The target is an archaeal PadR family transcriptional regulator.

Target sequence: MPRGRKPYSIVRKRIIDILFLLGKAYGYEVYKIYNHVFPKVSQRLIYYHLRKGAALGEIKINKITKESGNFSWGDSAEKIYYEIGENANPRINLCVKKYLKKIGRL

Starting nanobody, numbered sequentially along the chain: QVQLQESGGGLVQPGGSLRLSCAASGSTAGIILMGWYRQDPGKGRELVALINRRGIAAYAGSVKGRFTISRDNAKNTVYLEMSSLKPEDTAVYYCNAPSQDRYGRPSEFWGQGTQVTVSS

Predicted structure:
């Protein structure tokens, strides 16, 4: 009998639906959007699921080179974006879509 | 500026199949998603399917399992393969491309629409 935990979570499914519509996003953007559309969760839980989704191939982590260096990062230019990964099975989440249009992101 | 050109609509019997195509041209680098909406007369447009640049797709519940969206990146073209068609699938189908400009400002491009009629 299989004893492994199934690799799904409602929180991670919602994050995946958000990323599908945005294309890519910073983790903090995902956190803010999540908490406006769904019952609130901690920022720590959002980043946990972003990392877990990456380990499962549901989320892809991208690093960005240092191009727009006007900012507070000293010599650092590592911006980390998240996007949907190849193992994701996103849904069309109309509540997320409606919110993204409201705030001018779609 | 993105232009979307649809093709493949027509008249088909219930249970039949059709394949819609949508070719994108112009400034396509900003396209986030491509997909299909459909519209009955006097109603708003209903989202049918979306696909991202990497070929990952999502569907409306009413068409899941019957419709398949796919893309050919070399041609900047997406396809909607519709099977097991029902009279309620009768609508004008519009290609749609949510996009961003270089400043991240959203924009949205639409095709002219192609009629699909499912009738005996």
């Amino acid at each position: 009998m299989p004893r492994g935990r199934k690799p799904y979570s409602i929180v991670r499914k919602r994050i995946i639906d958000i990323l599908f519509l945005l294309g890519k996003a910073y983790g903090y953007e995902v956190y803010k959007i999540y908490n406006h559309v769904f019952p609130k969760v901690s920022q720590r839980l959002i980043y946990y699921h972003l990392r877990k989704g990456a380990a499962l191939g549901e989320i892809k982590i991208n690093k960005i080179t240092k191009e727009s260096g006007n900012f507070s990062w000293g010599d650092s230019a590592e911006k980390i974006y998240y996007e949907i990964g190849e193992n994701a099975n996103p849904r069309i989440n109309l509540c997320v879509k409606k919110y993204l249009k409201k705030i001018g992101r779609l | 500026q993105v232009q979307l050109q649809e093709s493949g609509g027509g008249l088909v019997q219930p249970g039949g199949s059709l394949r819609l195509s949508c070719a994108a041209s112009g400034s396509t680098a900003g396209i986030i998603l491509m997909g299909w909406y459909r519209q009955d007369p006097g109603k708003g447009r209903e989202l049918v399917a979306l696909i991202n640049r990497r070929g990952i797709a999502a569907y409306a519940g009413s068409v899941k399992g019957r419709f398949t969206i796919s893309r050919d990146n070399a041609k900047n073209t997406v396809y909607l393969e519709m099977s097991s068609l029902k009279p309620e699938d009768t609508a004008v189908y519009y290609c749609n491309a949510p996009s961003q400009d270089r400043y991240g400002r959203p924009s949205e491009f639409w095709g002219q629409g192609t009629q699909v009629t499912v009738s005996s």

All structures and changes in binding described here were predicted, and none was measured.

## Leu50Ile and Tyr59Phe

Swapping Leu50Ile and Tyr59Phe into CDR2 sent computed binding sharply down, so the starting nanobody remained the parent sequence, the best design so far. Ile50 kept leucine's contact with target Phe20 and added Ile92, while residue 59 only grazed Ile92 in either form. Elsewhere, binder Ile32 and Arg54 gained contacts, but Leu33, Leu47 and Ala58 lost theirs with target Leu21, Lys97 and Arg91, respectively. Isoleucine's branch near the backbone may have shifted the fit, though neither swap was tested alone.

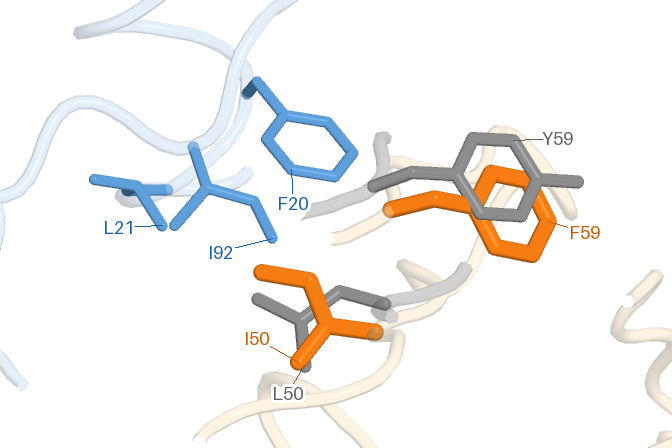
Leu50Ile and Tyr59Phe near target Phe20, Leu21 and Ile92, with old side chains gray, new ones orange and target residues blue. Each close-up shows one of several predicted models, with close polar atoms joined by dashes; the text counts only contacts that most of the models share.

## Leu33Tyr, Ala58Val and Gln100Met

With Leu33Tyr, Ala58Val and Gln100Met, computed binding fell far below that of the parent sequence. The variant could not be placed reliably on the target. Leu33 in CDR1 had rested against target Phe20 and Leu21, Ala58 in CDR2 had nestled among Phe20, Pro90, Arg91 and Ile92, and Gln100 in CDR3 had only brushed Arg105. Extra bulk at either hydrophobic site could have caused crowding.

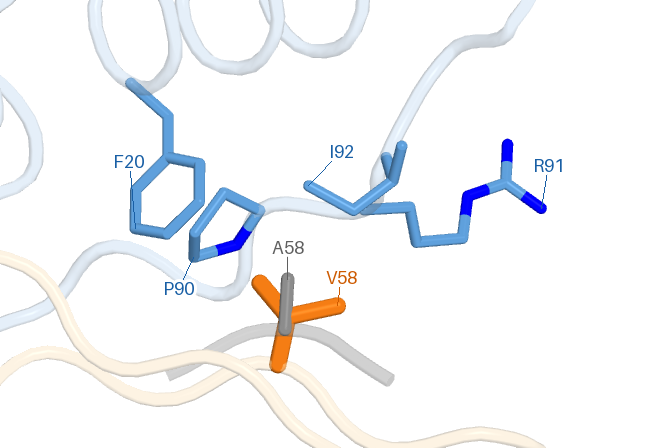
Ala58Val beside target Phe20, Pro90, Arg91 and Ile92.

## Leu50Val, Asn52Trp and Arg54Pro

The CDR2 swaps Leu50Val, Asn52Trp and Arg54Pro brought a large drop in computed binding. No dependable binding position emerged. In the parent sequence, Leu50 and Asn52 lay against target Phe20, and Arg54 hydrogen-bonded to the backbone of Ile84. Valine has less reach, tryptophan needs much more room, and proline restricts a loop and cannot donate a hydrogen bond, so any of them might have contributed.

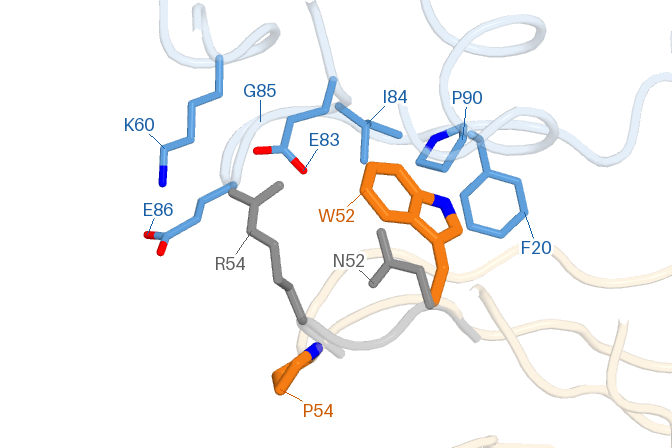
Asn52Trp and Arg54Pro laid onto the earlier design's pose, near target Phe20, Ile84 and Glu86.

## Ala58Met

Ala58Met alone drove computed binding steeply down, leaving the arrangement of the complex uncertain. Alanine's methyl group had fitted between target Phe20 and the loop running from Pro90 to Ile92. That space was probably too tight for methionine, a reading that also fits the earlier variant carrying valine here.

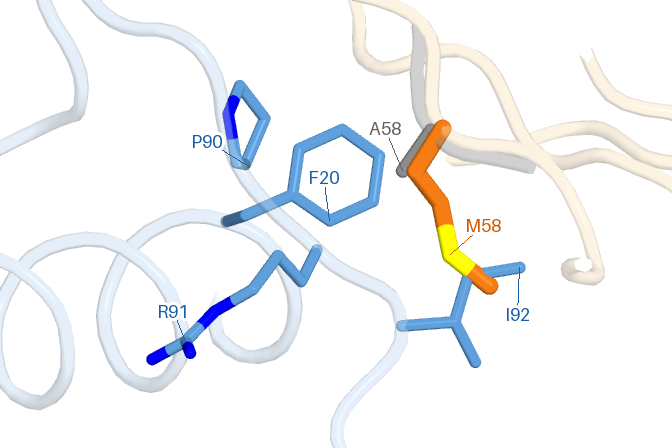
Ala58Met laid onto the earlier design's pose, among target Phe20, Pro90, Arg91 and Ile92.

## Glu108Tyr

Computed binding went down with Glu108Tyr in CDR3, and the swap was dropped. Glu108 had formed a salt bridge with target Lys101. Tyrosine instead leaned against target Leu106 and hydrogen-bonded to its backbone. These new contacts apparently did not make up for losing a negative charge beside a lysine-rich helix.

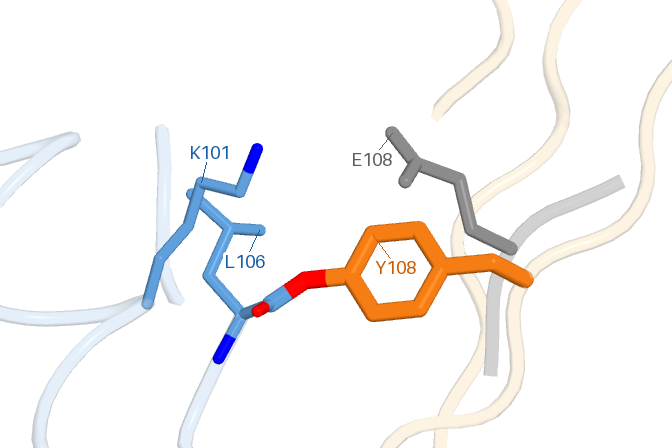
Glu108Tyr with target Lys101 and Leu106.

## Asn52Ile, Arg54Thr and Pro106Gly

Together, Asn52Ile, Arg54Thr and Pro106Gly raised computed binding, and this variant became the parent sequence. Ile52 offered target Phe20 a nonpolar surface in place of an amide. Thr54 gave up the hydrogen bond to target Ile84 and found no lasting partner.

In CDR3, Pro106 had touched target Gly104 and Leu106, whereas glycine made a backbone-to-backbone hydrogen bond with that Gly104. Binder Pro98 also met target Leu106, and Gln100 bonded to the backbones of Leu22 and Arg105. Glycine's flexibility and free backbone NH may have let the loop settle closer, but no single swap can be credited.

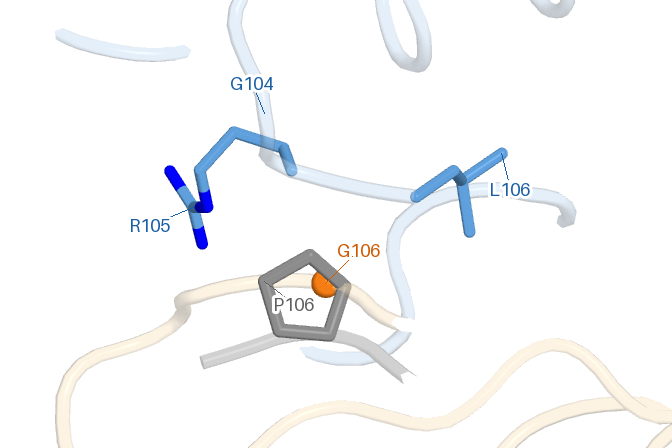
Pro106Gly alongside target Gly104, Arg105 and Leu106.

## Ile32Ala, Leu50Ala and Ile56Val

Ile32Ala, Leu50Ala and Ile56Val lowered computed binding by a wide margin and were not kept. Residue 32 in CDR1 lost its hold on target Leu22. Ala50 still touched Phe20, with a smaller side chain, and Val56 retained Pro90 but no longer reached Ile84 or Glu86. Trimming these side chains together probably left too little hydrophobic surface buried.

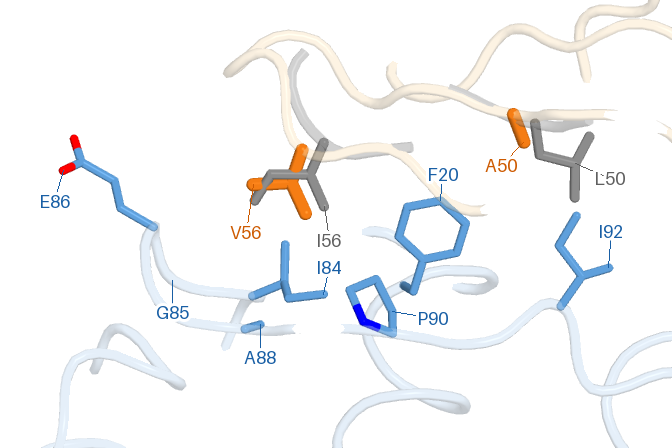
Ile56Val and Leu50Ala near target Phe20, Ile84, Glu86 and Pro90.

## Thr54Arg and Gly104Arg

Computed binding rose with Thr54Arg and Gly104Arg, and both were carried forward. Restored to position 54, arginine lay along target Ile84, hydrogen-bonded to its backbone and formed a salt bridge with Glu86, despite the like charge of nearby Lys60. In CDR3, Arg104 lost glycine's backbone hydrogen bond to target Arg105 and had no stable contact in this model.

Binder Ile56 gained target Phe20, while Leu33 drew away from Phe20 and Leu21, and Ala58 from Ile92. The contacts point toward Arg54 as the helpful swap, although it was not isolated.

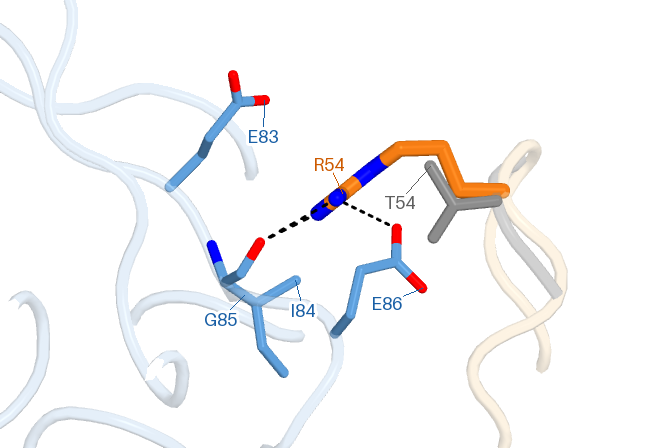
Thr54Arg beside target Glu83, Ile84, Gly85 and Glu86.

## Leu33Trp and Arg54Leu

A steep fall in computed binding followed Leu33Trp and Arg54Leu. Trp33 turned leucine's glancing contacts with target Leu21 and Leu106 into firmer ones and hydrogen-bonded to the Leu21 backbone. Leu54 touched target Glu86 but could supply neither arginine's salt bridge nor its bond to Ile84, and binder Ile56 shifted from Phe20 toward Glu86. Lost polar contacts or awkward tryptophan bulk may have outweighed the additions.

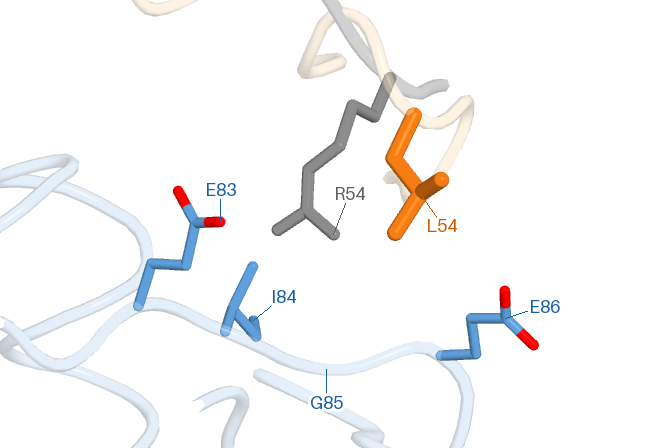
Arg54Leu next to target Glu83, Ile84, Gly85 and Glu86.

## Leu33Gln, Arg54Tyr and Tyr103Gly

The variant carrying Leu33Gln, Arg54Tyr and Tyr103Gly was far down in computed binding. Its position on the target was unresolved. Glutamine put a polar group where leucine had skirted target Leu21 and Leu106, and tyrosine removed the charge that had paired with Glu86. Tyr103 in CDR3 had made no consistent contact, so any effect there was probably through loop shape.

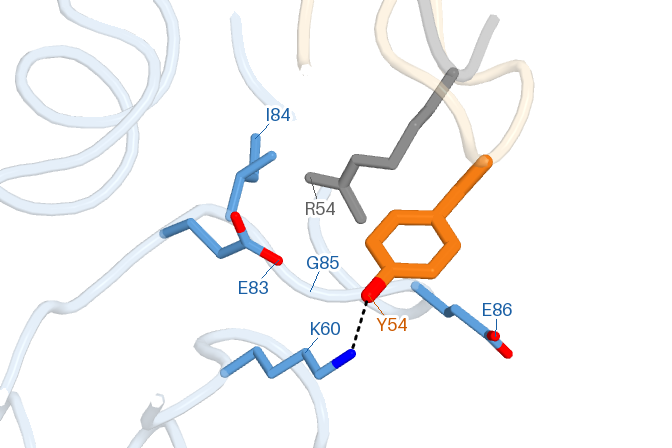
Arg54Tyr near target Lys60, Glu83, Ile84 and Glu86.

## Ala57Ser, Tyr59Asp and Tyr103Asn

Ala57Ser, Tyr59Asp and Tyr103Asn left computed binding essentially unchanged, and the parent sequence was retained. Before and after, residue 57 only skimmed target Phe20 and Pro90, residue 59 skimmed Ile92, and residue 103 had no regular partner. Binder Ala58 traded Pro90 for Ile92. These peripheral positions seemed to tolerate polar side chains, which also made position 59 the less likely cause of the first variant's drop.

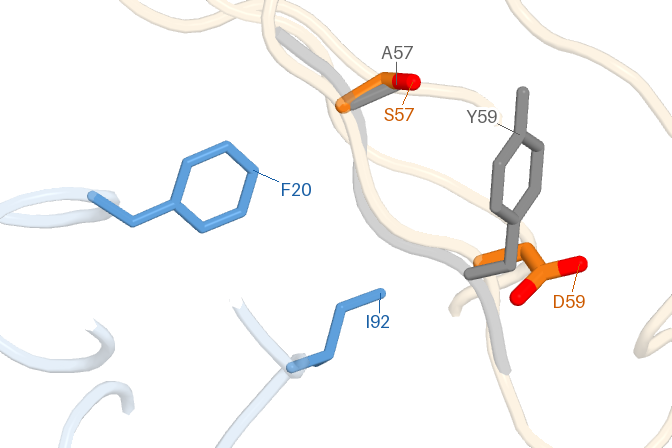
Ala57Ser and Tyr59Asp near target Phe20 and Ile92.

## Pro98Glu

Pro98Glu in CDR3 pushed computed binding up and joined the parent sequence. Glutamate kept proline's contact with target Leu106 and added salt bridges to Lys97 and Lys101. Binder Leu33 settled against target Leu21 and Leu106, and Gln100 bonded to the Arg105 backbone, although Arg54 lost its bridge to Glu86. As with Glu108, a negative charge appeared to suit this basic helix, and here a lone swap accounted for the gain.

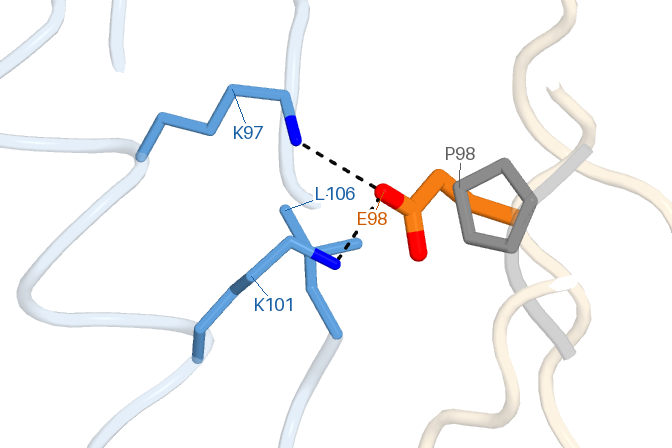
Pro98Glu with target Lys97, Lys101 and Leu106.

## Gly106Glu

Computed binding dropped heavily with Gly106Glu, and no trustworthy complex was obtained. Binder Gly106 had been bonded backbone to backbone with target Gly104. Glutamate may have crowded this close approach or disfavored the loop shape it required. A negative charge was evidently not useful everywhere near the target's lysines.

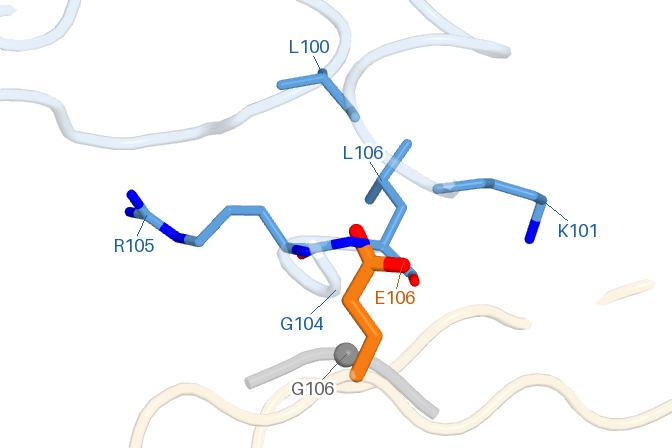
Gly106Glu laid onto the earlier design's pose, near target Lys101, Gly104, Arg105 and Leu106.

## Leu33Met

Leu33Met reduced computed binding and was set aside. Methionine touched target Leu21 and Leu106 just as leucine had, and binder Leu50 gained a contact with Ile92. The contacts did not explain the decline, though methionine's more flexible chain may have cost more to hold in place.

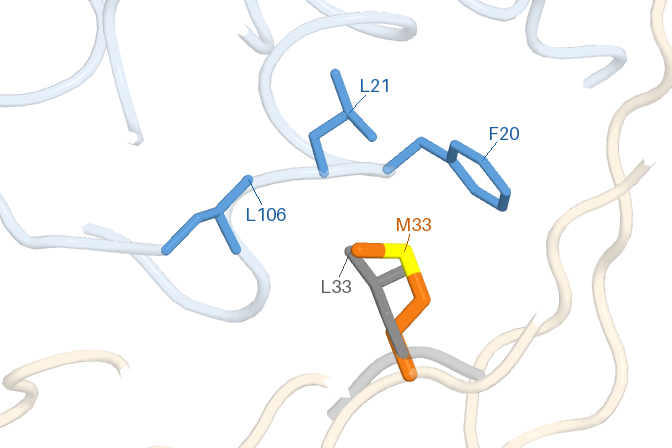
Leu33Met beside target Phe20, Leu21 and Leu106.

## Ile56Phe

After Ile56Phe in CDR2, computed binding was much lower. The ring kept isoleucine's contacts with target Phe20 and Ile84 but reached Gly85 and Glu86 instead of Pro90. Binder Ala58 also lost Pro90, and Leu33 lost Leu21, even as Leu50 gained Ile92 and Arg54 regained its Glu86 salt bridge. The larger side chain probably displaced the binder from a closely matched hydrophobic surface.

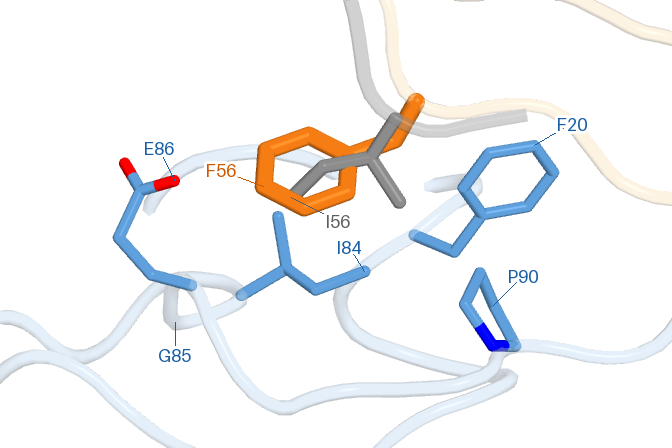
Ile56Phe among target Phe20, Ile84, Gly85, Glu86 and Pro90.

## Ile32Leu, Leu50Glu and Gly106Arg

Combining Ile32Leu, Leu50Glu and Gly106Arg cut computed binding severely. The variant had no well-defined placement. Ile32 had only lightly touched target Leu21, Leu22 and Leu106, making its swap look the mildest. Glu50 introduced a charge where leucine had covered target Phe20, and Arg106 added bulk and positive charge at the backbone pairing near the target's basic tail. Either could plausibly have disrupted the interface.

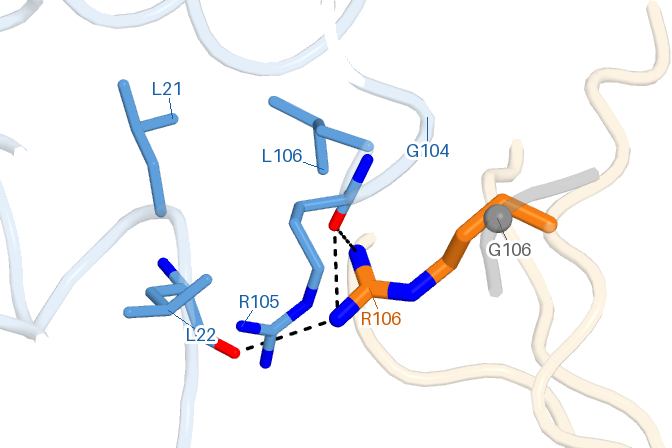
Gly106Arg near target Leu21, Leu22, Gly104, Arg105 and Leu106.

## Gln100Glu, Arg104Gly and Gly106Pro

The CDR3 swaps Gln100Glu, Arg104Gly and Gly106Pro took computed binding far down, with no reliable model of the complex. Gln100 had hydrogen-bonded to the backbone of target Arg105. In this parent sequence, Arg104 had formed a salt bridge with target Glu29 and a hydrogen bond to the Lys24 backbone. It had also lain against Arg105, despite their like charges, with a backbone hydrogen bond between them.

Glycine removed that arginine side chain, glutamate lacked glutamine's donor group, and proline lacked glycine's backbone NH. Since the starting design had accommodated both Gly104 and Pro106, the size of the loss may have depended on the combination.

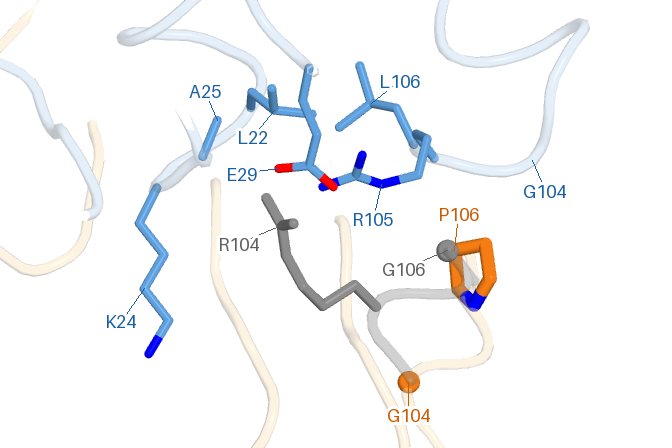
Arg104Gly and Gly106Pro near target Lys24, Glu29, Gly104, Arg105 and Leu106.

## What the predictions favor

The best design overall was the Pro98Glu variant, which differed from the start by Asn52Ile, Pro98Glu, Gly104Arg and Pro106Gly. Its computed binding was far above that of the starting nanobody, and its interface was predicted with confidence.

Final sequence: QVQLQESGGGLVQPGGSLRLSCAASGSTAGIILMGWYRQDPGKGRELVALIIRRGIAAYAGSVKGRFTISRDNAKNTVYLEMSSLKPEDTAVYYCNAESQDRYRRGSEFWGQGTQVTVSS

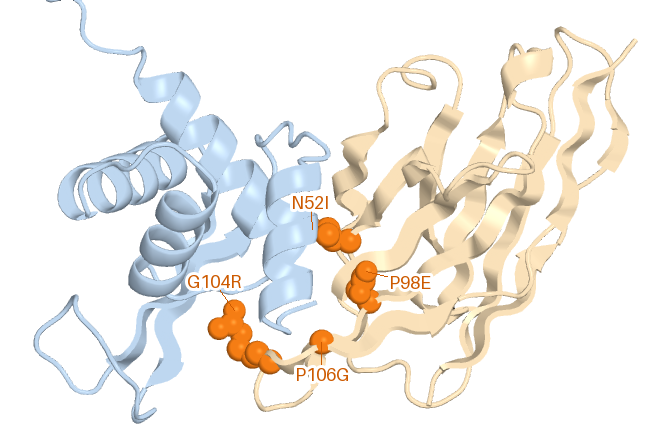
The whole final complex, with the target pale blue, the binder pale orange and side chains that differ from the start as orange spheres.

The predictions favored closely fitting aliphatic side chains around target Phe20, supplied by binder Leu50, Ile52, Ile56 and the small Ala58. Leu33 covered target Leu21 and Leu106, while framework Leu47 met Ile92, Leu94 and Lys97. Lone swaps to methionine at 33 or 58, or phenylalanine at 56, all lowered computed binding.

Around this core, the predictions favored matching charges. Binder Glu98 and Glu108 paired with the helix bearing target Lys97 and Lys101, and framework Tyr37 hydrogen-bonded to Lys97. Arg54 reached target Glu83 and the Ile84 backbone in the final model, and Arg104 reached Glu29, though neither arginine was tested alone. The target's tail was best met through its backbone, with binder Gln100 bonding to Arg105 and Gly106 to Gly104.

Positions 57, 59 and 103 appeared to leave room for variation. The predictions argued against adding bulk or charge to the hydrophobic core, trimming several of its side chains at once, removing the acids facing the lysines, or replacing the binder's Gly106.